Researcher: A phenylalanine on a loop, with leucine and isoleucine nearby, marks this site on a DUF2480 family protein from Bacteroidota.

The target is: MDAIRNRVQESGIVTIDPVDFYVEGERVVFDFSEHLFQGLILKEKEFREFIKNNDWSKYTGKLVAIDCSVDALIPYWAYMLVAVSLKPYAGYFISGNLNDLEKSLFQQKLSEMKTEEYADKKIMIKGCGEKPVPVFVYTELVNKLKPVVSSIMYGEPCSAVPVYKRG

The starting minibinder, of 84 residues, is: NELDEEIDEVFSELFRQARELGVRLSKKKIRKLLGDIDPELAEKVAEKYGDDEIDKYPDPEAAKKLMKTLRKLVKIFSELRKKQ

Here is the predicted structure of the unmutated complex.
Amino acid sequence: MDAIRNRVQESGIVTIDPVDFYVEGERVVFDFSEHLFQGLILKEKEFREFIKNNDWSKYTGKLVAIDCSVDALIPYWAYMLVAVSLKPYAGYFISGNLNDLEKSLFQQKLSEMKTEEYADKKIMIKGCGEKPVPVFVYTELVNKLKPVVSSIMYGEPCSAVPVYKRG
Amino acid sequence: NELDEEIDEVFSELFRQARELGVRLSKKKIRKLLGDIDPELAEKVAEKYGDDEIDKYPDPEAAKKLMKTLRKLVKIFSELRKKQ
Repeated sequence: MDAIRNRVQESGIVTIDPVDFYVEGERVVFDFSEHLFQGLILKEKEFREFIKNNDWSKYTGKLVAIDCSVDALIPYWAYMLVAVSLKPYAGYFISGNLNDLEKSLFQQKLSEMKTEEYADKKIMIKGCGEKPVPVFVYTELVNKLKPVVSSIMYGEPCSAVPVYKRG
Repeated sequence: NELDEEIDEVFSELFRQARELGVRLSKKKIRKLLGDIDPELAEKVAEKYGDDEIDKYPDPEAAKKLMKTLRKLVKIFSELRKKQ
């Protein structure tokens, strides 16, 4: 289908589907709450023993949020120990909750976008897809594209909503 | 003894975390916060970990969490000391 995309590029209209920035993979949480003394505080010796004995390979290829579901202070060294242990296995990890993970994944893919490919093009940003795409992706696309493109539209060719036109 | 060692380990870690977040509790604040639970333990914690003159809370939510955790730990250790 490269010929169809080439004809669209030759007309000066380029379609961007924000779902293309969605990272596939299983989302999981590492939750410190299970490792707290009295549900309140992490004891270093006991936590290091857990780190040593845990099967970290169960995180292979997964997208991990390192979080604490209870209202406790978690030391930075504990986050670092989990990160060290996840690094050989996890496909990706962040410190935060699952919403933070989704935002980070989209930001990572958006940061890989080469905006020079869109210079002087008319952009169609598609709406509606099977994957949830948070609204910040749409505003970040405008942030990246407005400086280099001739126009931005939202939706489908037959019912596009004009957003921006270089004046 | 073992309980005193565990108390010291736990509070040392708690106050290390507090300092990393810029939270400082004065000796006076600690005595006020903990004195109704266990005055002897409150004095030990205040003398060892309290700031001489200053309370500092650059992150009020972290300070609230610290104080709540501190009170709960003192309650737990106060009860454990009574069983000993």

Modeller: All the structures and binding effects here come from computation, not measurement. The binder meets the target through helices 1 and 4, covering target F37, L40, I41 and L73, with salt bridges to target K43, E44 and D71.

Researcher: Would you keep or drop a variant with L to R at position 73 of the binder?

Modeller: Drop it; predicted binding suffers badly. Binder L73, on helix 4, nestles against target F37, L40 and I41. Arginine yields no reliable bound arrangement, probably because its charge suits that oily patch poorly.

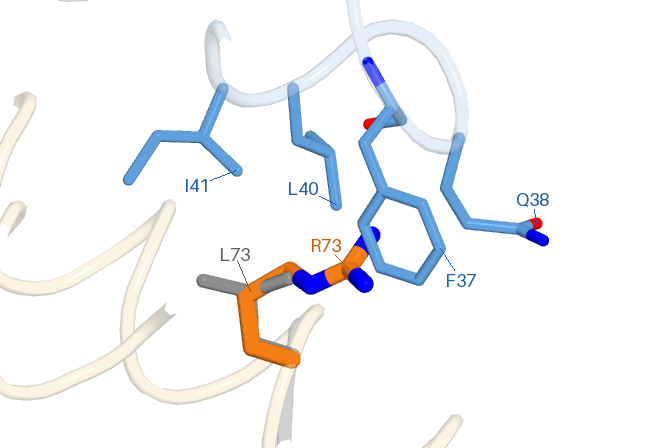
L to R at position 73, overlaid on the earlier pose, with the old side chain gray, the new orange, and target F37, Q38, L40 and I41 blue. These views use one predicted model apiece and draw its polar contacts as dashes; some don't hold up in repeat predictions, and the text doesn't count them.

Researcher: Is binding preserved, improved or reduced by K to E at position 72?

Modeller: Preserved, in the prediction, so the lysine stays. Both helix 4 side chains lean on target L40, suggesting that their carbon stems matter more than their charge.

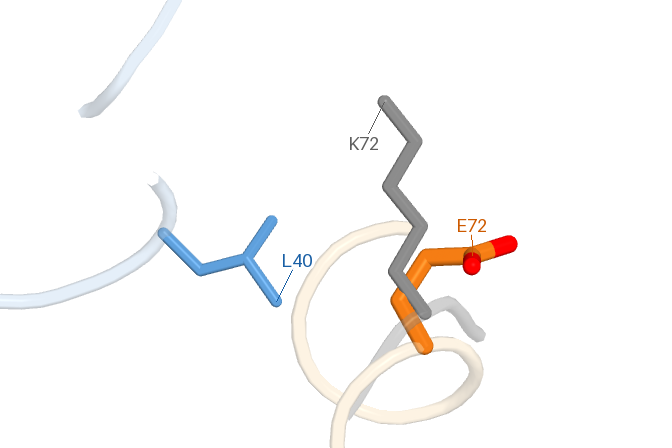
K to E at position 72, beside target L40.

Researcher: Would E to D at position 9, E to M at 13 and K to M at 65 loosen the hold?

Modeller: No, the modelled hold is about the same, and none is adopted. On helix 1, position 9 still grazes target K43, while 13 shifts from target I41 to K43. On helix 4, M65 gives up the salt bridge to target D71 but adds contact with A72. Binder Q17 gains a hydrogen bond to target L73's backbone, so gains may offset losses.

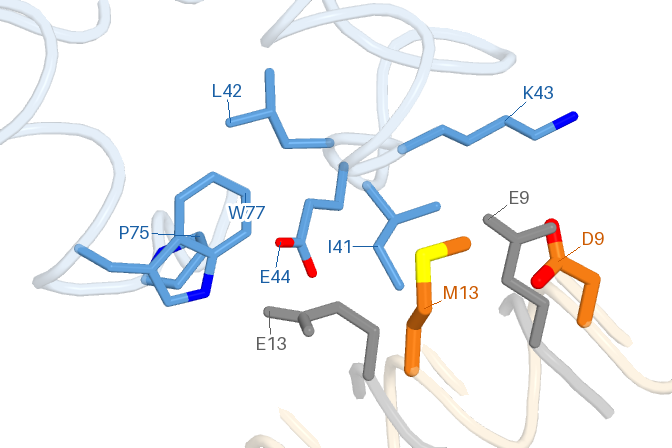
E to M at position 13 and E to D at 9, near target I41, K43 and E44.

Researcher: Keep or drop I to E at position 54?

Modeller: Either way; computed binding hardly shifts, so the start remains the current lead. Neither side chain at this loop position steadily touches the target.

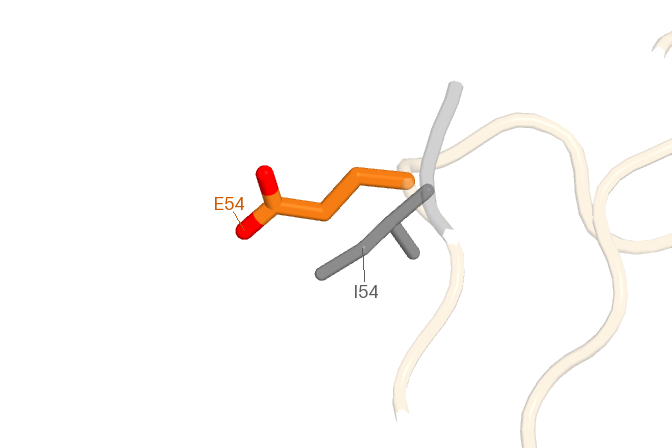
I to E at position 54, with no target residue nearby.

Researcher: How does binding fare with R to H at position 16, K to H at 65 and K to M at 72?

Modeller: It is predicted to fall, so these are discarded. The salt bridges from binder R16 to target E44 and binder K65 to target D71 both go, although H65 hydrogen-bonds to D71 and M72 still meets target L40. Lost charge pairing is plausible, but no change is isolated.

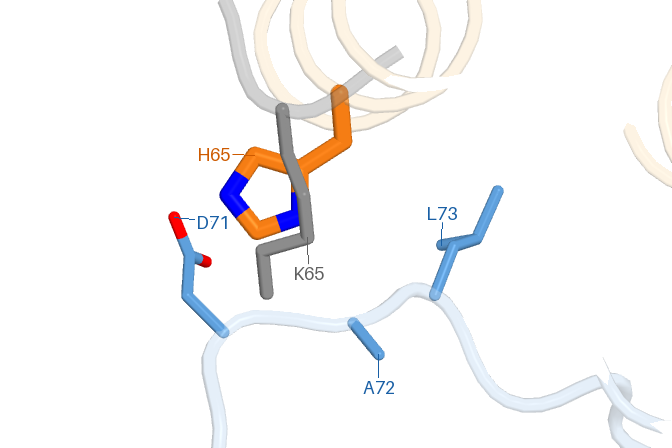
K to H at position 65, beside target D71, A72 and L73.

Researcher: Would you expect E to Q at position 20 to loosen the hold?

Modeller: No, it is predicted to tighten, making this the current lead. On helix 1, E20 has no lasting contact, whereas Q20 hydrogen-bonds to target W77. The neutral amide's new bond apparently outweighs binder V10 losing touch with target K43.

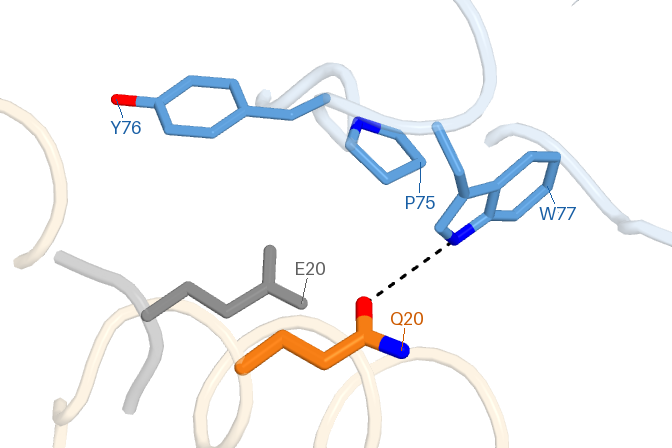
E to Q at position 20, beside target P75, Y76 and W77.

Researcher: Would you keep I to E at position 54, K to Q at 56 and K to Q at 83?

Modeller: Predicted binding barely moves, so they are left out. Loop positions 54 and 56 and helix 4 position 83 lack steady target contacts before and after.

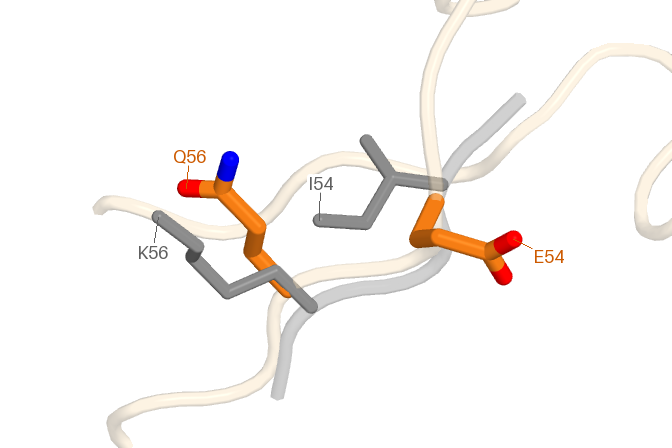
I to E at position 54 and K to Q at 56, with no target residue nearby.

Researcher: What happens to binding with I to E at position 54, A to H at 62 and K to Q at 83?

Modeller: It improves in the prediction, and all three join the current lead. On helix 4, A62 only brushes target L73, while the larger histidine ring rests against target L73 and Y76. Positions 54 and 83 still make no steady contact, which points toward H62, though it is never tested alone. The gain comes despite binder E6 and L73 leaving target F37, and binder E9 losing a salt bridge to target K43.

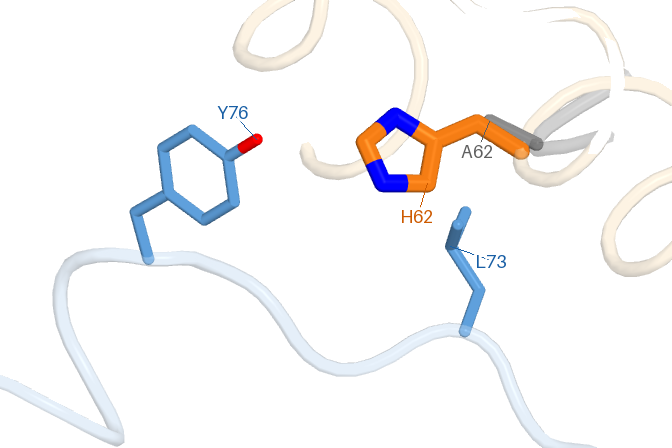
A to H at position 62, beside target L73 and Y76.

Researcher: Does L to M at position 21 weaken the grip?

Modeller: No, the computed grip is similar, so leucine stays. Either hydrophobic side chain reaches from helix 1 to target L73 and Y76.

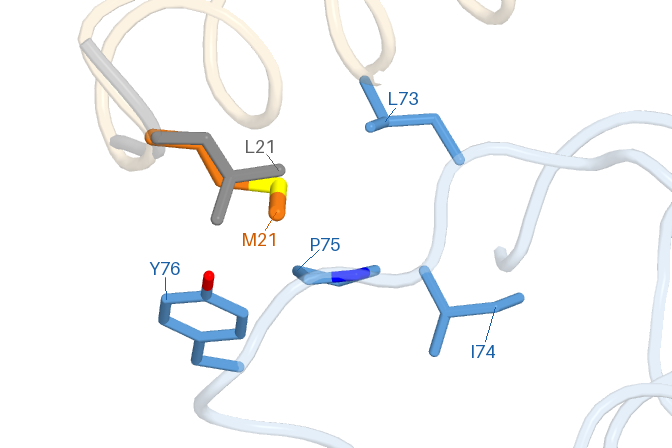
L to M at position 21, near target L73, P75 and Y76.

Researcher: Keep or drop E to Y at position 6, A to E at 18 and I to L at 76?

Modeller: Drop them; predicted binding falls sharply. Y6 on helix 1 and L76 on helix 4 make fuller contact with target F37 and Q38, respectively. However, binder L21 and H62 lose target L73, and H62 loses Y76, even as binder L66 and T69 settle against that leucine. E18 puts a charge beside it and may unsettle the patch, but the blame cannot be separated.

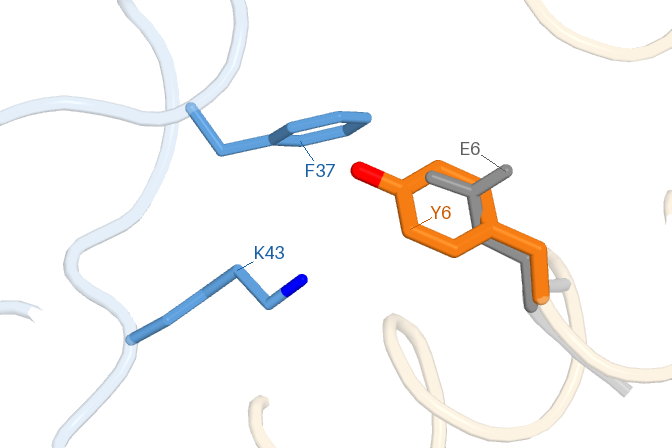
E to Y at position 6, beside target F37 and K43.

Researcher: Is binding preserved, improved or reduced by I to Q at position 76?

Modeller: Preserved, as modelled, and isoleucine stays. Both side chains merely skim target Q38 and L40, so polarity seems to cost little here.

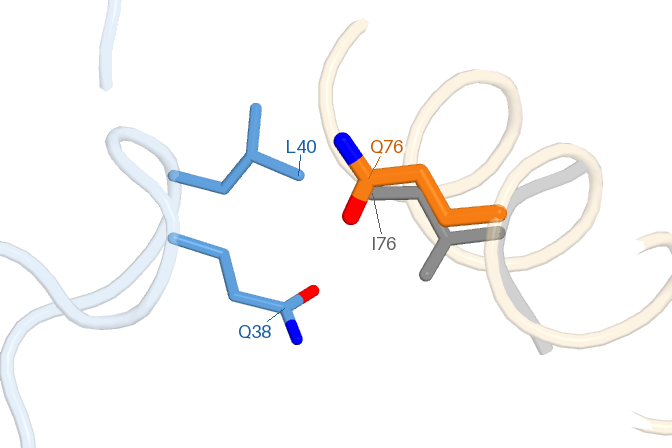
I to Q at position 76, beside target Q38 and L40.

Researcher: Would K to R at position 64 loosen the hold?

Modeller: No, the predicted hold tightens, and this becomes the current lead. K64 on helix 4 has no steady partner, but arginine forms a salt bridge with target D71, perhaps through its longer reach and broader charged tip. Binder E6 and F77 also gain contact with target F37, while binder K65 stops resting on D71.

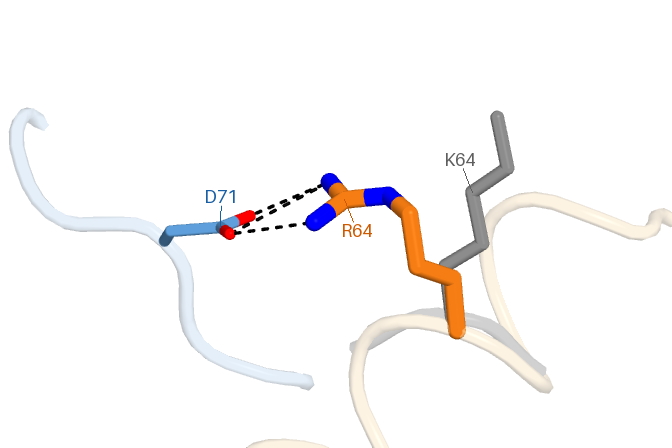
K to R at position 64, beside target D71.

Researcher: On this current lead, would you keep L to R at position 73?

Modeller: Drop it; computed binding is far weaker. Binder L73 touches target L40, while arginine touches Q38, L40 and I41 and hydrogen-bonds to Q38. Yet binder E6 and V10 lose target F37, and binder E13 loses target I41. A bulky charge in this patch seems to disturb its neighbours.

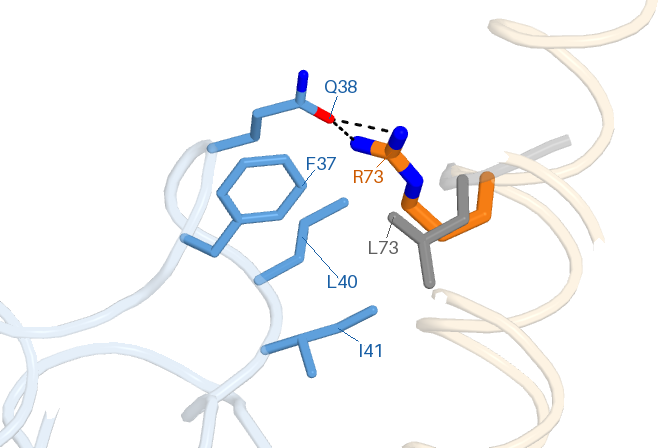
L to R at position 73, among target F37, Q38, L40 and I41.

Researcher: How does binding respond to L to R at position 80?

Modeller: It is predicted to hold level, so leucine stays. This far along helix 4, neither residue engages the target steadily.

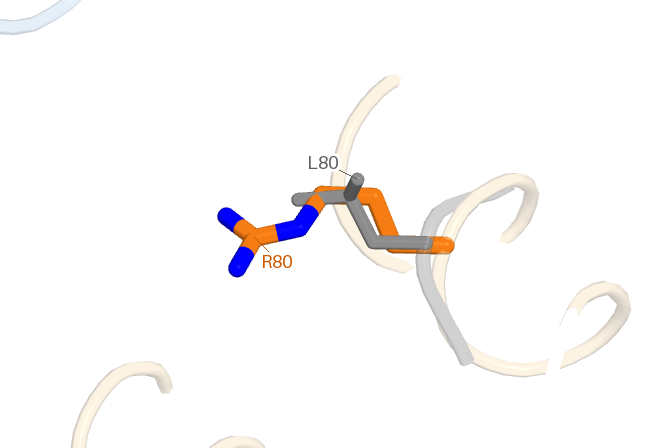
L to R at position 80, with no target residue nearby.

Researcher: Would A to I at position 18 loosen the hold?

Modeller: Yes, the modelled hold loosens, so alanine stays. A18 lightly touches target L73, while isoleucine finds no steady contact. Despite some new packing elsewhere, binder K65 loses target A72, and binder E61 nears the similarly negative target D71. The branched bulk may shift the helices.

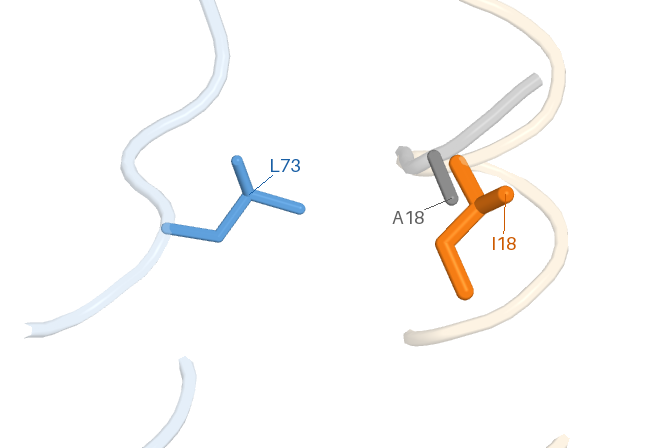
A to I at position 18, near target L73.

Researcher: Keep or drop L to K at position 14, R to Y at 64 and L to A at 66?

Modeller: Drop them; expected binding suffers greatly. K14, on helix 1, still meets target I41 but brings charge to it. Y64 forfeits the salt bridge to target D71. Position 66, on helix 4, still grazes target L73, while binder K65 loses target A72 and L73. Any of the three could contribute.

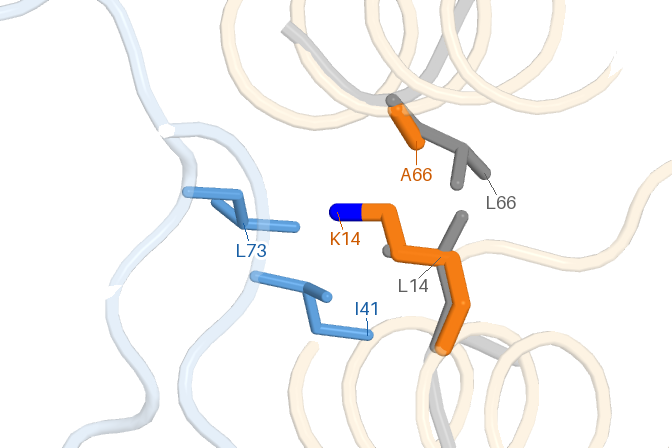
L to K at position 14 and L to A at 66, near target I41 and L73.

Researcher: Is binding preserved, improved or reduced by Y to F at position 49, P to M at 60 and K to E at 72?

Modeller: Preserved, by prediction, and none is adopted. Positions 49, on helix 3, and 60, on helix 4, have no steady target contact either way, and E72 still leans on target L40. Binder K68 gains target D71 as binder E6 loses target F37.

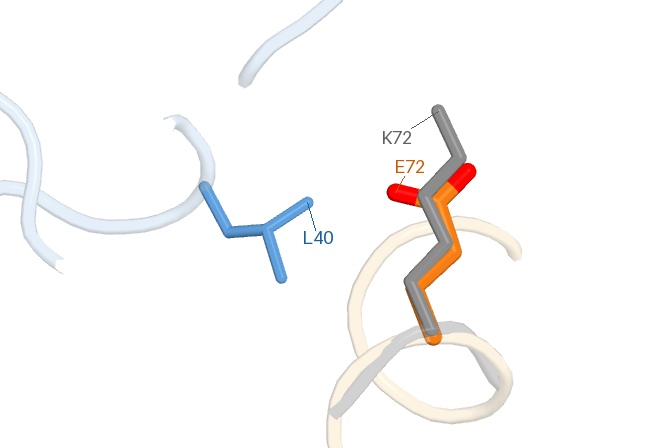
K to E at position 72, next to target L40.

Researcher: Which design is best overall?

Modeller: The one carrying Q20, E54, H62, R64 and Q83. Its predicted binding is far better than the start's, with a confidently modelled interface.

Its sequence is: NELDEEIDEVFSELFRQARQLGVRLSKKKIRKLLGDIDPELAEKVAEKYGDDEEDKYPDPEHARKLMKTLRKLVKIFSELRKQQ

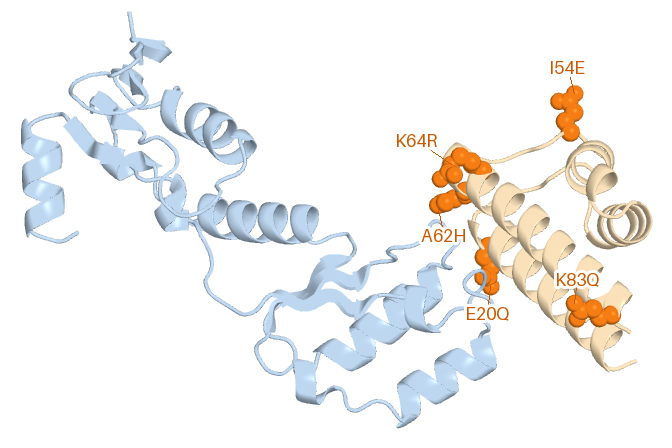
The final complex, with the target pale blue, the binder pale orange and the changed side chains as orange spheres.

Researcher: What does this target want from a binder?

Modeller: The predictions favor hydrophobic side chains at binder positions 10, 14, 73 and 77, covering target F37, L40 and I41. Around target L73 and Y76, they favor leucine or methionine at 21 and probably histidine at 62. Polar partners complete the interface: binder Q20 for target W77, R64 and K68 for target D71, and R16 for target E44.

They argue against arginine at binder 73 and isoleucine at 18. Less certainly, since those changes come in groups, they disfavor charge at 14 or 18 and giving up the salt bridges at 16 and 65 together. Binder positions 54, 72 and 80 appear forgiving.